Interviewer: The target is a bacterial 4-vinyl reductase (4VR) domain-containing protein.

Target sequence: MVDVDILLIAFVDTIEGVKNLIGERGAGAVLRDAGRHSGPKLLESLIGKLPEEVDKDTALRRTVAILKELGFADEINYEDNRIVIKNDVFTEAVREDVNVQTPVVYFLAGLVEGFVQFMSNDKVVLKPVKAQKGYVELEVNP

Starting minibinder: PRRLLRRFGRRRSRRRFRRFVRLLLIRDILYFIYPYLYHRQHHGGNSDSVARMIQKIEFLMRIYDRLIEEDEAD

Structure prediction before any mutation:
Amino acid sequence: MVDVDILLIAFVDTIEGVKNLIGERGAGAVLRDAGRHSGPKLLESLIGKLPEEVDKDTALRRTVAILKELGFADEINYEDNRIVIKNDVFTEAVREDVNVQTPVVYFLAGLVEGFVQFMSNDKVVLKPVKAQKGYVELEVNP
Amino acid sequence: PRRLLRRFGRRRSRRRFRRFVRLLLIRDILYFIYPYLYHRQHHGGNSDSVARMIQKIEFLMRIYDRLIEEDEAD
Repeated sequence: MVDVDILLIAFVDTIEGVKNLIGERGAGAVLRDAGRHSGPKLLESLIGKLPEEVDKDTALRRTVAILKELGFADEINYEDNRIVIKNDVFTEAVREDVNVQTPVVYFLAGLVEGFVQFMSNDKVVLKPVKAQKGYVELEVNP
Repeated sequence: PRRLLRRFGRRRSRRRFRRFVRLLLIRDILYFIYPYLYHRQHHGGNSDSVARMIQKIEFLMRIYDRLIEEDEAD
């Protein structure tokens, strides 16, 4: 039986390797797009179509709650125009240093953007402004 | 997903549910990025390290597919 945590590490290692093919900025952009694509698909499969659109701020607050409920991080908070993510499963699996250019950090930004767009039908931009292993700060619409 | 939570008890079923959601997400990410990276390999020199990365992605896609199928059969 394959250990799921080992597979997560293997996935993250593979994603880190993408920057060797297309550069760090390219890898970030691709993974941000992947999050924007995969987030809405996952969310719709879990909660179905929403009966009404909500405003952007409500969508951000619900996104944070859903990601915490799904177990992607120990703490996710939205305050002062920032989303702060602590002990997330993705950056915790990175074996090298984590910074704001790390591709997995842009994946997290894309995932949040995708959830918000699904709920509010409104585009938000999340920019990584601080990142280390197990700690990410995303600024909303900077 | 809610029926599965009732079958396995709340605490263990929640862990299994979170695991399943993670598998679904990662598989979808791999399927999203793979065609782009595969075609990028064609236009940028073909090195052993690039080939190994593409093969690793293909391997992970197969493993995640199998794990998801096993979890759905359960």

Designer: All structures here, and whether each edit helps or hurts binding, are computed predictions that no measurement has confirmed.

Interviewer: What does Leu30→Phe do in the binder's second helix?

Designer: It is predicted to destabilize the complex, so the starting sequence remains the working design. Leucine rests against the target's Phe11, and phenylalanine keeps that contact while reaching Thr14. However, the binder's Leu60 loses the target's Ala10. The bulkier ring may disturb the fit nearby.

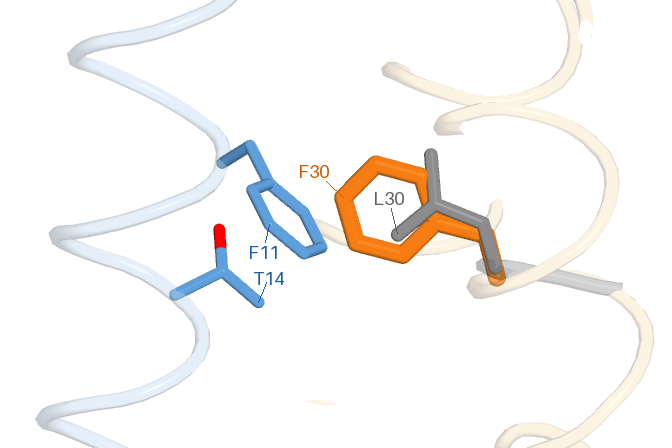
Leu30→Phe beside target Phe11 and Thr14, with the old side chain gray, the new one orange and target residues blue. Throughout, dashed lines are the polar contacts of just the one model drawn; the text counts only contacts that most of the models share.

Interviewer: What about Leu37→Asp, further along that helix?

Designer: The modelled interaction gets much weaker, and Leu37 stays. Leucine covers the target's Val18 and Leu21, whereas aspartate finds no lasting partner. The binder's Tyr36 and Ile57 also lose contacts. A short, charged side chain is probably a poor match for this greasy patch.

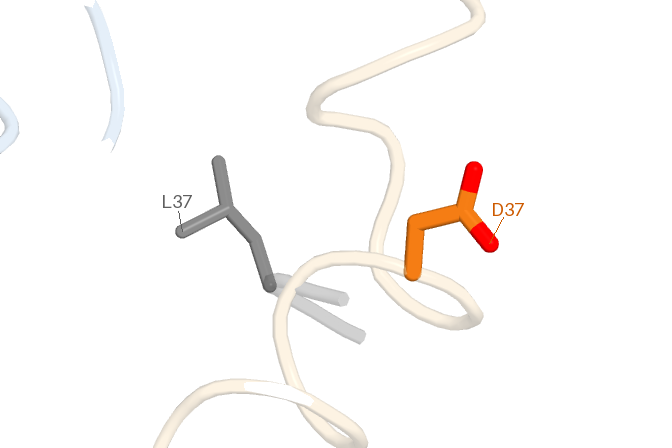
Leu37→Asp, with the earlier binder overlaid on the new pose.

Interviewer: And Arg40→Asn, also in the second helix?

Designer: Predicted binding is essentially unchanged, so the edit is not kept. Arginine lies against the target's Ile22, while the shorter asparagine makes no consistent contact. That suggests this bit of packing contributes little.

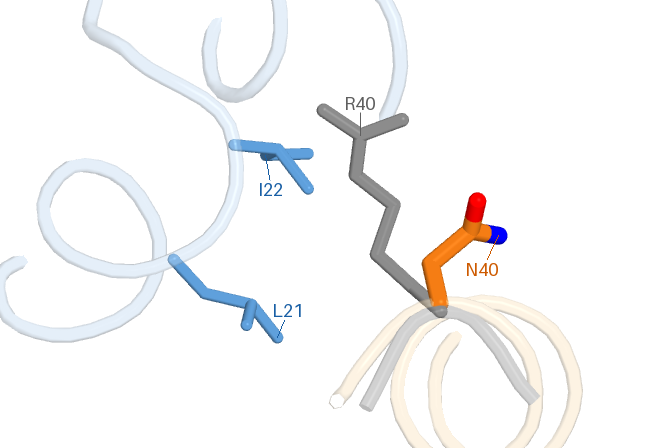
Arg40→Asn near target Leu21 and Ile22.

Interviewer: How does Arg40→Tyr compare?

Designer: It leaves the modelled interaction about as strong as before. Tyrosine preserves the contact with the target's Ile22 and hydrogen-bonds to the backbone of Leu21, but the binder's Leu25 and Met53 each give up some packing. The position seems tolerant of quite different side chains, and arginine remains.

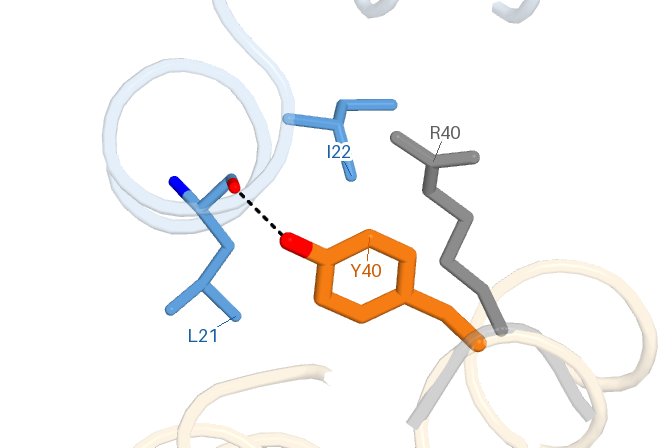
Arg40→Tyr beside target Leu21 and Ile22.

Interviewer: What happens with Phe32→Tyr, in the same helix?

Designer: This candidate is predicted to bind better and becomes the working design. Phenylalanine sits against the target's Asp33, Ala34 and His37. Tyrosine retains all of that and adds a hydrogen bond to Asp33. The likely benefit is that its hydroxyl gives the acidic residue a partner without sacrificing the ring's packing.

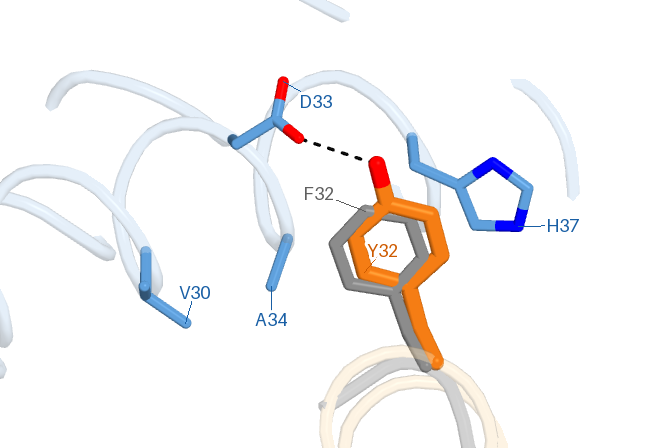
Phe32→Tyr with target Val30, Asp33, Ala34 and His37.

Interviewer: One helical turn back, what does Ile29→Thr do?

Designer: It is predicted to stabilize the complex, and it joins Tyr32 in the working design. Like isoleucine, threonine nestles against the target's Phe11 and Phe107, but it also brings side-chain and backbone hydrogen bonding with Ser38. Next door, the binder's Asp28 gains a hydrogen bond to the target's His37. Threonine plausibly suits this boundary between aromatic and polar surface because it carries both a methyl and a hydroxyl.

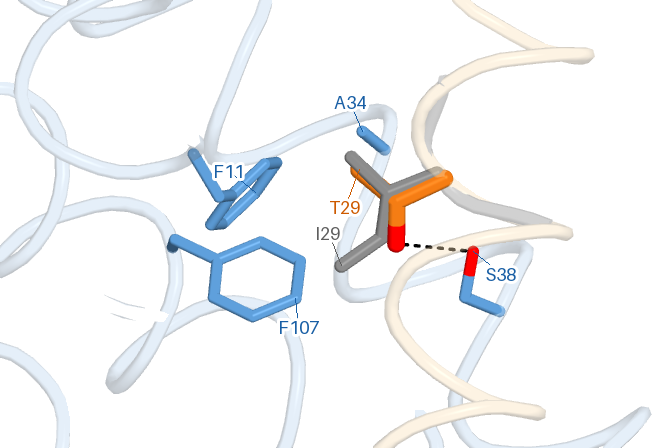
Ile29→Thr among target Phe11, Ala34, Ser38 and Phe107.

Interviewer: What about Asp28→Asn, right beside it?

Designer: The modelled interaction gets weaker, so aspartate is retained. Asp28 forms a salt bridge with the target's Lys41 and hydrogen-bonds to His37 and Ser38. Asparagine lies against Ser38 and Lys41 without those bonds, and the binder's Thr29 loses its backbone hydrogen bond to Ser38. Since the side chains are similar in size, the negative charge probably helps hold this network together.

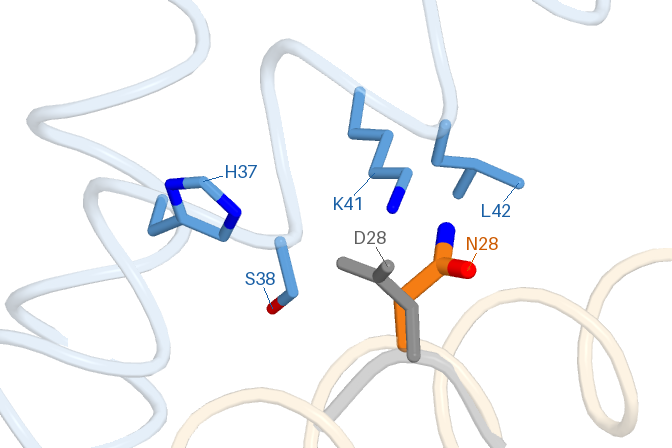
Asp28→Asn with target His37, Ser38, Lys41 and Leu42.

Interviewer: And Val21→Met, earlier in the second helix?

Designer: There is no clear change in predicted binding, and valine stays. It fits among the target's Leu42, Leu46, Leu70 and Phe72. Methionine holds on to Leu42 and Leu70 but lets go of Leu46 and Phe72. A longer hydrophobic side chain seems acceptable here, though it offers no advantage.

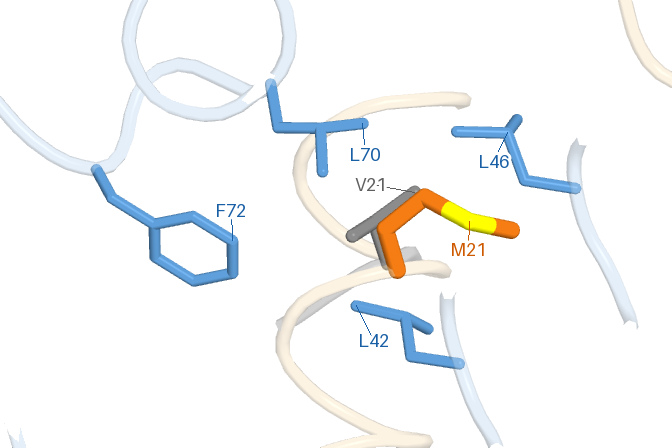
Val21→Met among target Leu42, Leu46, Leu70 and Phe72.

Interviewer: In the binder's third helix, what does Asp71→Arg do?

Designer: The complex is predicted to be about equally stable, so the working design stands. Aspartate has no persistent contact with the target, and arginine only grazes its Val4. Reversing the charge probably matters little this far out on the rim.

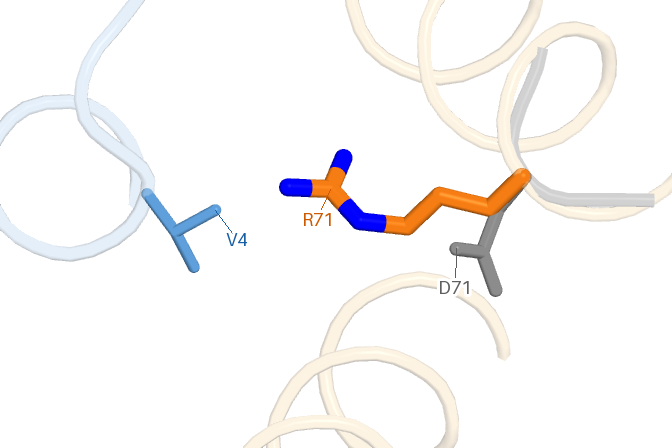
Asp71→Arg near target Val4.

Interviewer: How does Ile26→Val fare, in the second helix?

Designer: The modelled interaction holds level, and the edit is set aside. Both side chains lean on the target's Phe11, while the binder's Leu25 picks up a contact with the target's Phe90. Isoleucine's extra carbon appears dispensable as long as a branched hydrophobic group remains.

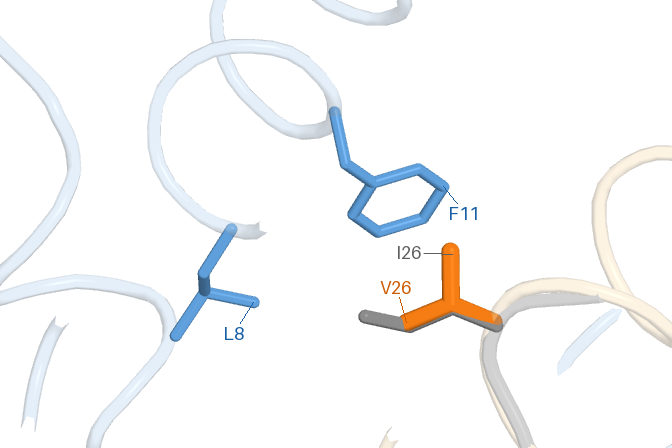
Ile26→Val beside target Leu8 and Phe11.

Interviewer: What about Leu60→Ala, in the third helix?

Designer: This candidate is predicted to bind worse, so Leu60 remains. Leucine reaches the target's Ala10, and alanine falls short. The binder's Arg40, Val50 and Met53 also lose contacts, with the target's Leu21, Asn20 and Thr14 respectively. Leucine may therefore help seat the third helix along this face.

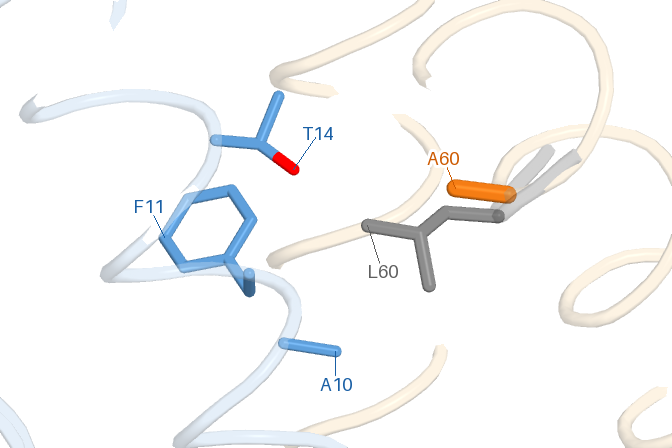
Leu60→Ala near target Ala10, Phe11 and Thr14.

Interviewer: Returning to the binder's position 21, what does Val21→Asp do?

Designer: It is predicted to destabilize the complex greatly, and it is dropped. Of valine's hydrophobic partners on the target, aspartate keeps only Leu42. The binder shifts its pose, with its Phe17 and Leu24 losing the target's Leu46 and Leu42. Methionine also gave up contacts here without a penalty, so the likely problem is placing a charge among nonpolar side chains.

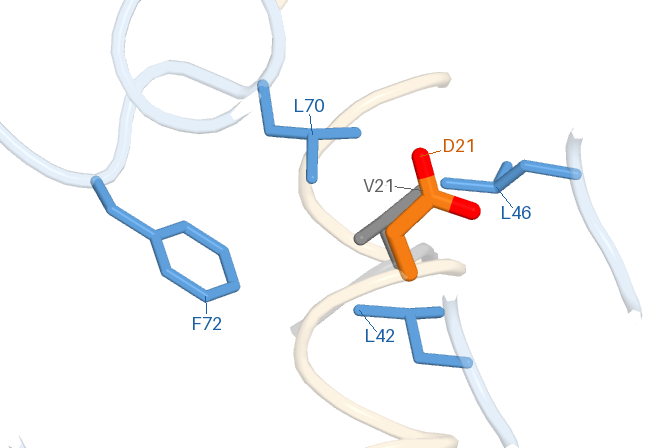
Val21→Asp with target Leu42, Leu46, Leu70 and Phe72.

Interviewer: And its neighbour, Arg22→Tyr?

Designer: Predicted binding comes out much the same, and arginine stays. Arg22 makes a salt bridge with the target's Asp5, hydrogen-bonds to the backbone of Asp3 and touches Leu8. Tyrosine keeps Leu8, adds packing against Val4 and Phe72, and bonds to the backbone of Gly71 instead. The new contacts may roughly offset the lost ones.

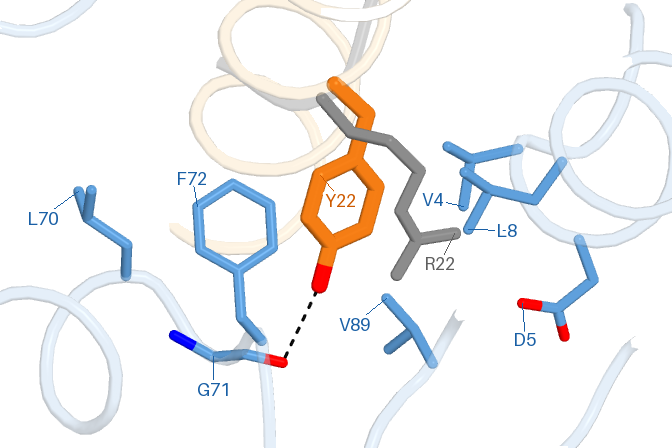
Arg22→Tyr with target Val4, Asp5, Leu8, Gly71 and Phe72.

Interviewer: What does Leu67→Arg do in the third helix?

Designer: The modelled interaction is neither clearly stronger nor weaker, so leucine is kept. It touches the target's Leu7. Arginine does too, while also reaching Met1 and hydrogen-bonding to the backbone of Val2. Those additions lie at the tip of the target chain, where flexibility may limit their value.

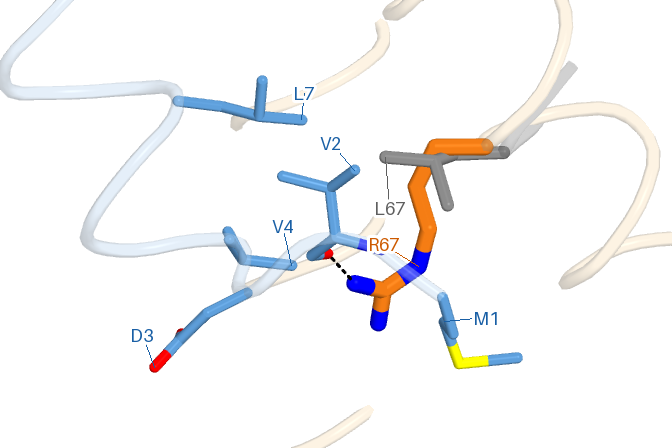
Leu67→Arg near target Met1, Val2 and Leu7.

Interviewer: How about Asp28→Leu, in the second helix?

Designer: It is predicted to bind far worse and is not carried forward. The model cannot place this candidate reliably, so its contacts are uncertain. Chemically, leucine cannot replace aspartate's salt bridge to the target's Lys41 or its hydrogen bonds to His37 and Ser38. Together with the asparagine result, this suggests that losing the charge hurts and losing polarity as well hurts more.

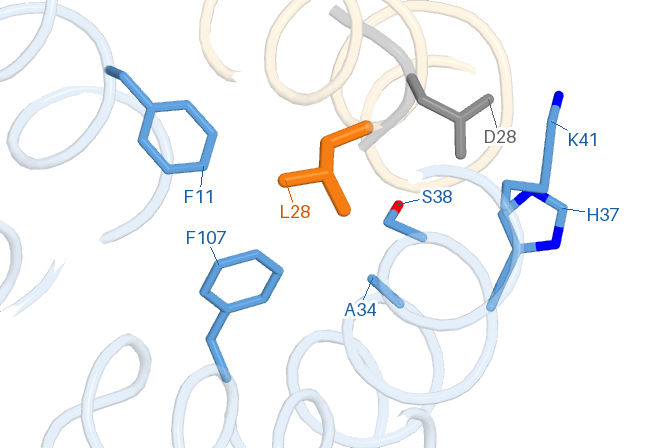
Asp28→Leu overlaid on the earlier design's pose, near target His37, Ser38 and Lys41.

Interviewer: What happens with Tyr32→Trp?

Designer: The predicted stability of the complex hardly moves, and tyrosine stays. Tryptophan still hydrogen-bonds to the target's Asp33 and rests on Ala34 and His37, though it no longer packs against Asp33. Both residues pair an aromatic ring with a hydrogen-bond donor, which may be what this site rewards.

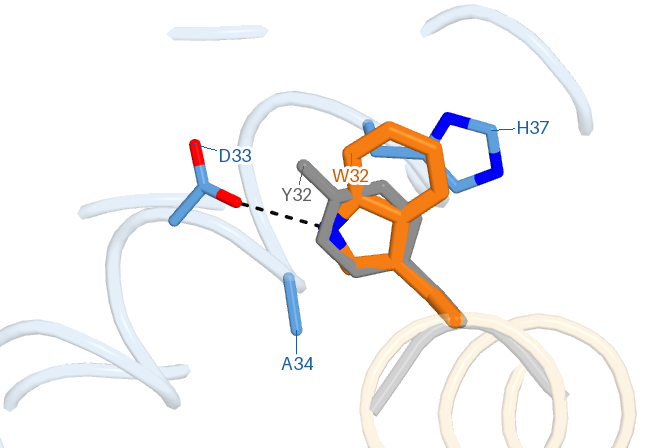
Tyr32→Trp beside target Asp33, Ala34 and His37.

Interviewer: And Met53→Leu, in the third helix?

Designer: This candidate is expected to bind about as well, leaving the working design unchanged. Leucine covers the same target residues as methionine: Thr14, Gly17, Val18 and Leu21. That surface seems to accept either of these similarly sized hydrophobic side chains.

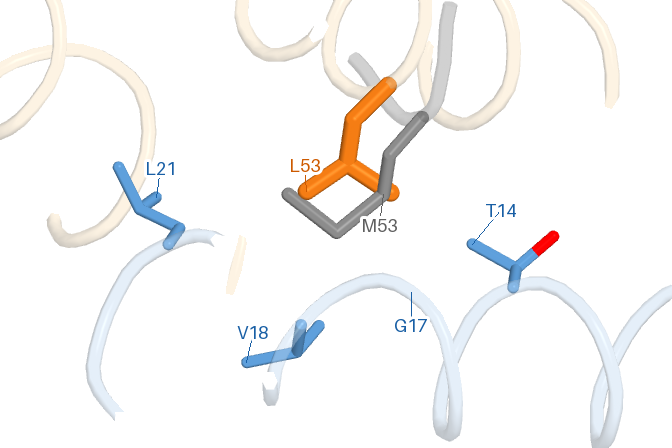
Met53→Leu against target Thr14, Gly17, Val18 and Leu21.

Interviewer: What does Arg2→Glu do in the binder's first helix?

Designer: It makes no appreciable difference to the modelled interaction and is not adopted. Neither side chain stays in contact with the target. The binder's Asp28 does lose its hydrogen bonds to the target's His37 and Ser38, which the contacts at position 2 do not explain.

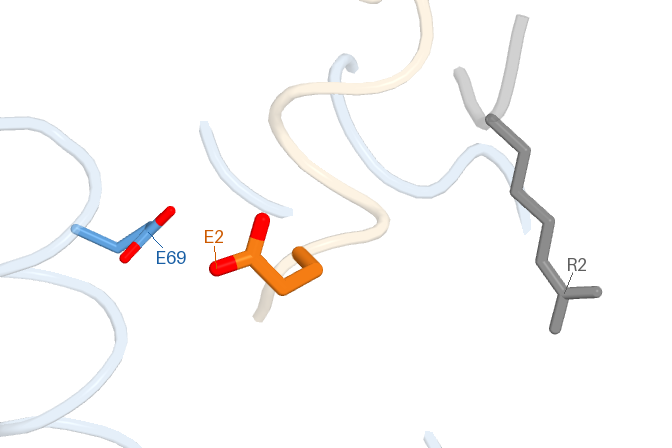
Arg2→Glu near target Glu69, with the earlier binder overlaid on the new pose.

Interviewer: Which design comes out best overall?

Designer: The one carrying Phe32→Tyr + Ile29→Thr. It is predicted to bind better than the starting design, and its interface is modelled with confidence.

Final sequence: PRRLLRRFGRRRSRRRFRRFVRLLLIRDTLYYIYPYLYHRQHHGGNSDSVARMIQKIEFLMRIYDRLIEEDEAD

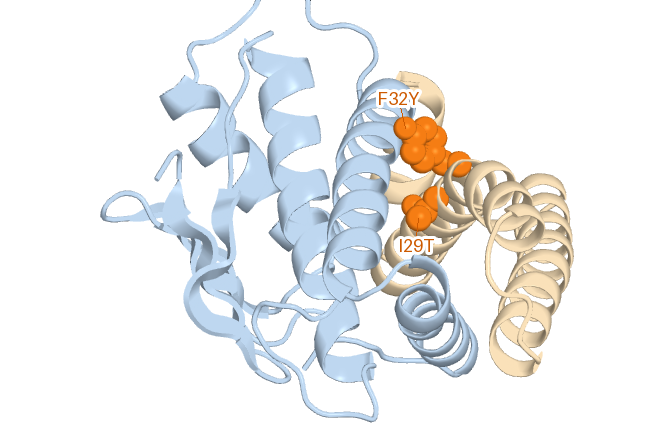
The whole final complex, with the target pale blue, the binder pale orange and the side chains changed from the start as orange spheres.

Interviewer: What does this target want from a binder?

Designer: The predictions favor a helix that lays hydrophobic side chains along the target, with precisely placed polar groups among them. Binder position 21 needs a nonpolar residue such as valine or methionine facing the target's Leu42 and Leu70, and position 37 suits leucine against Val18 and Leu21. The binder's Phe17 and Leu25 add to this packing, although their importance is untested. Its third helix supplies a supporting face, with methionine or leucine at 53 and leucine at 60.

The favored polar groups gather around the target's Asp33, His37, Ser38 and Lys41. They are aspartate at binder position 28 for the salt bridge, threonine at 29 to combine packing with hydrogen bonding, and tyrosine or tryptophan at 32 to bond with Asp33.

The models argue against aspartate at binder positions 21 or 37, removing the charge at 28, enlarging Leu30 to phenylalanine and trimming Leu60 to alanine. Positions 2, 22, 26, 40, 67 and 71 tolerate the replacements tried, and extra contacts at the rim bring no clear predicted gain.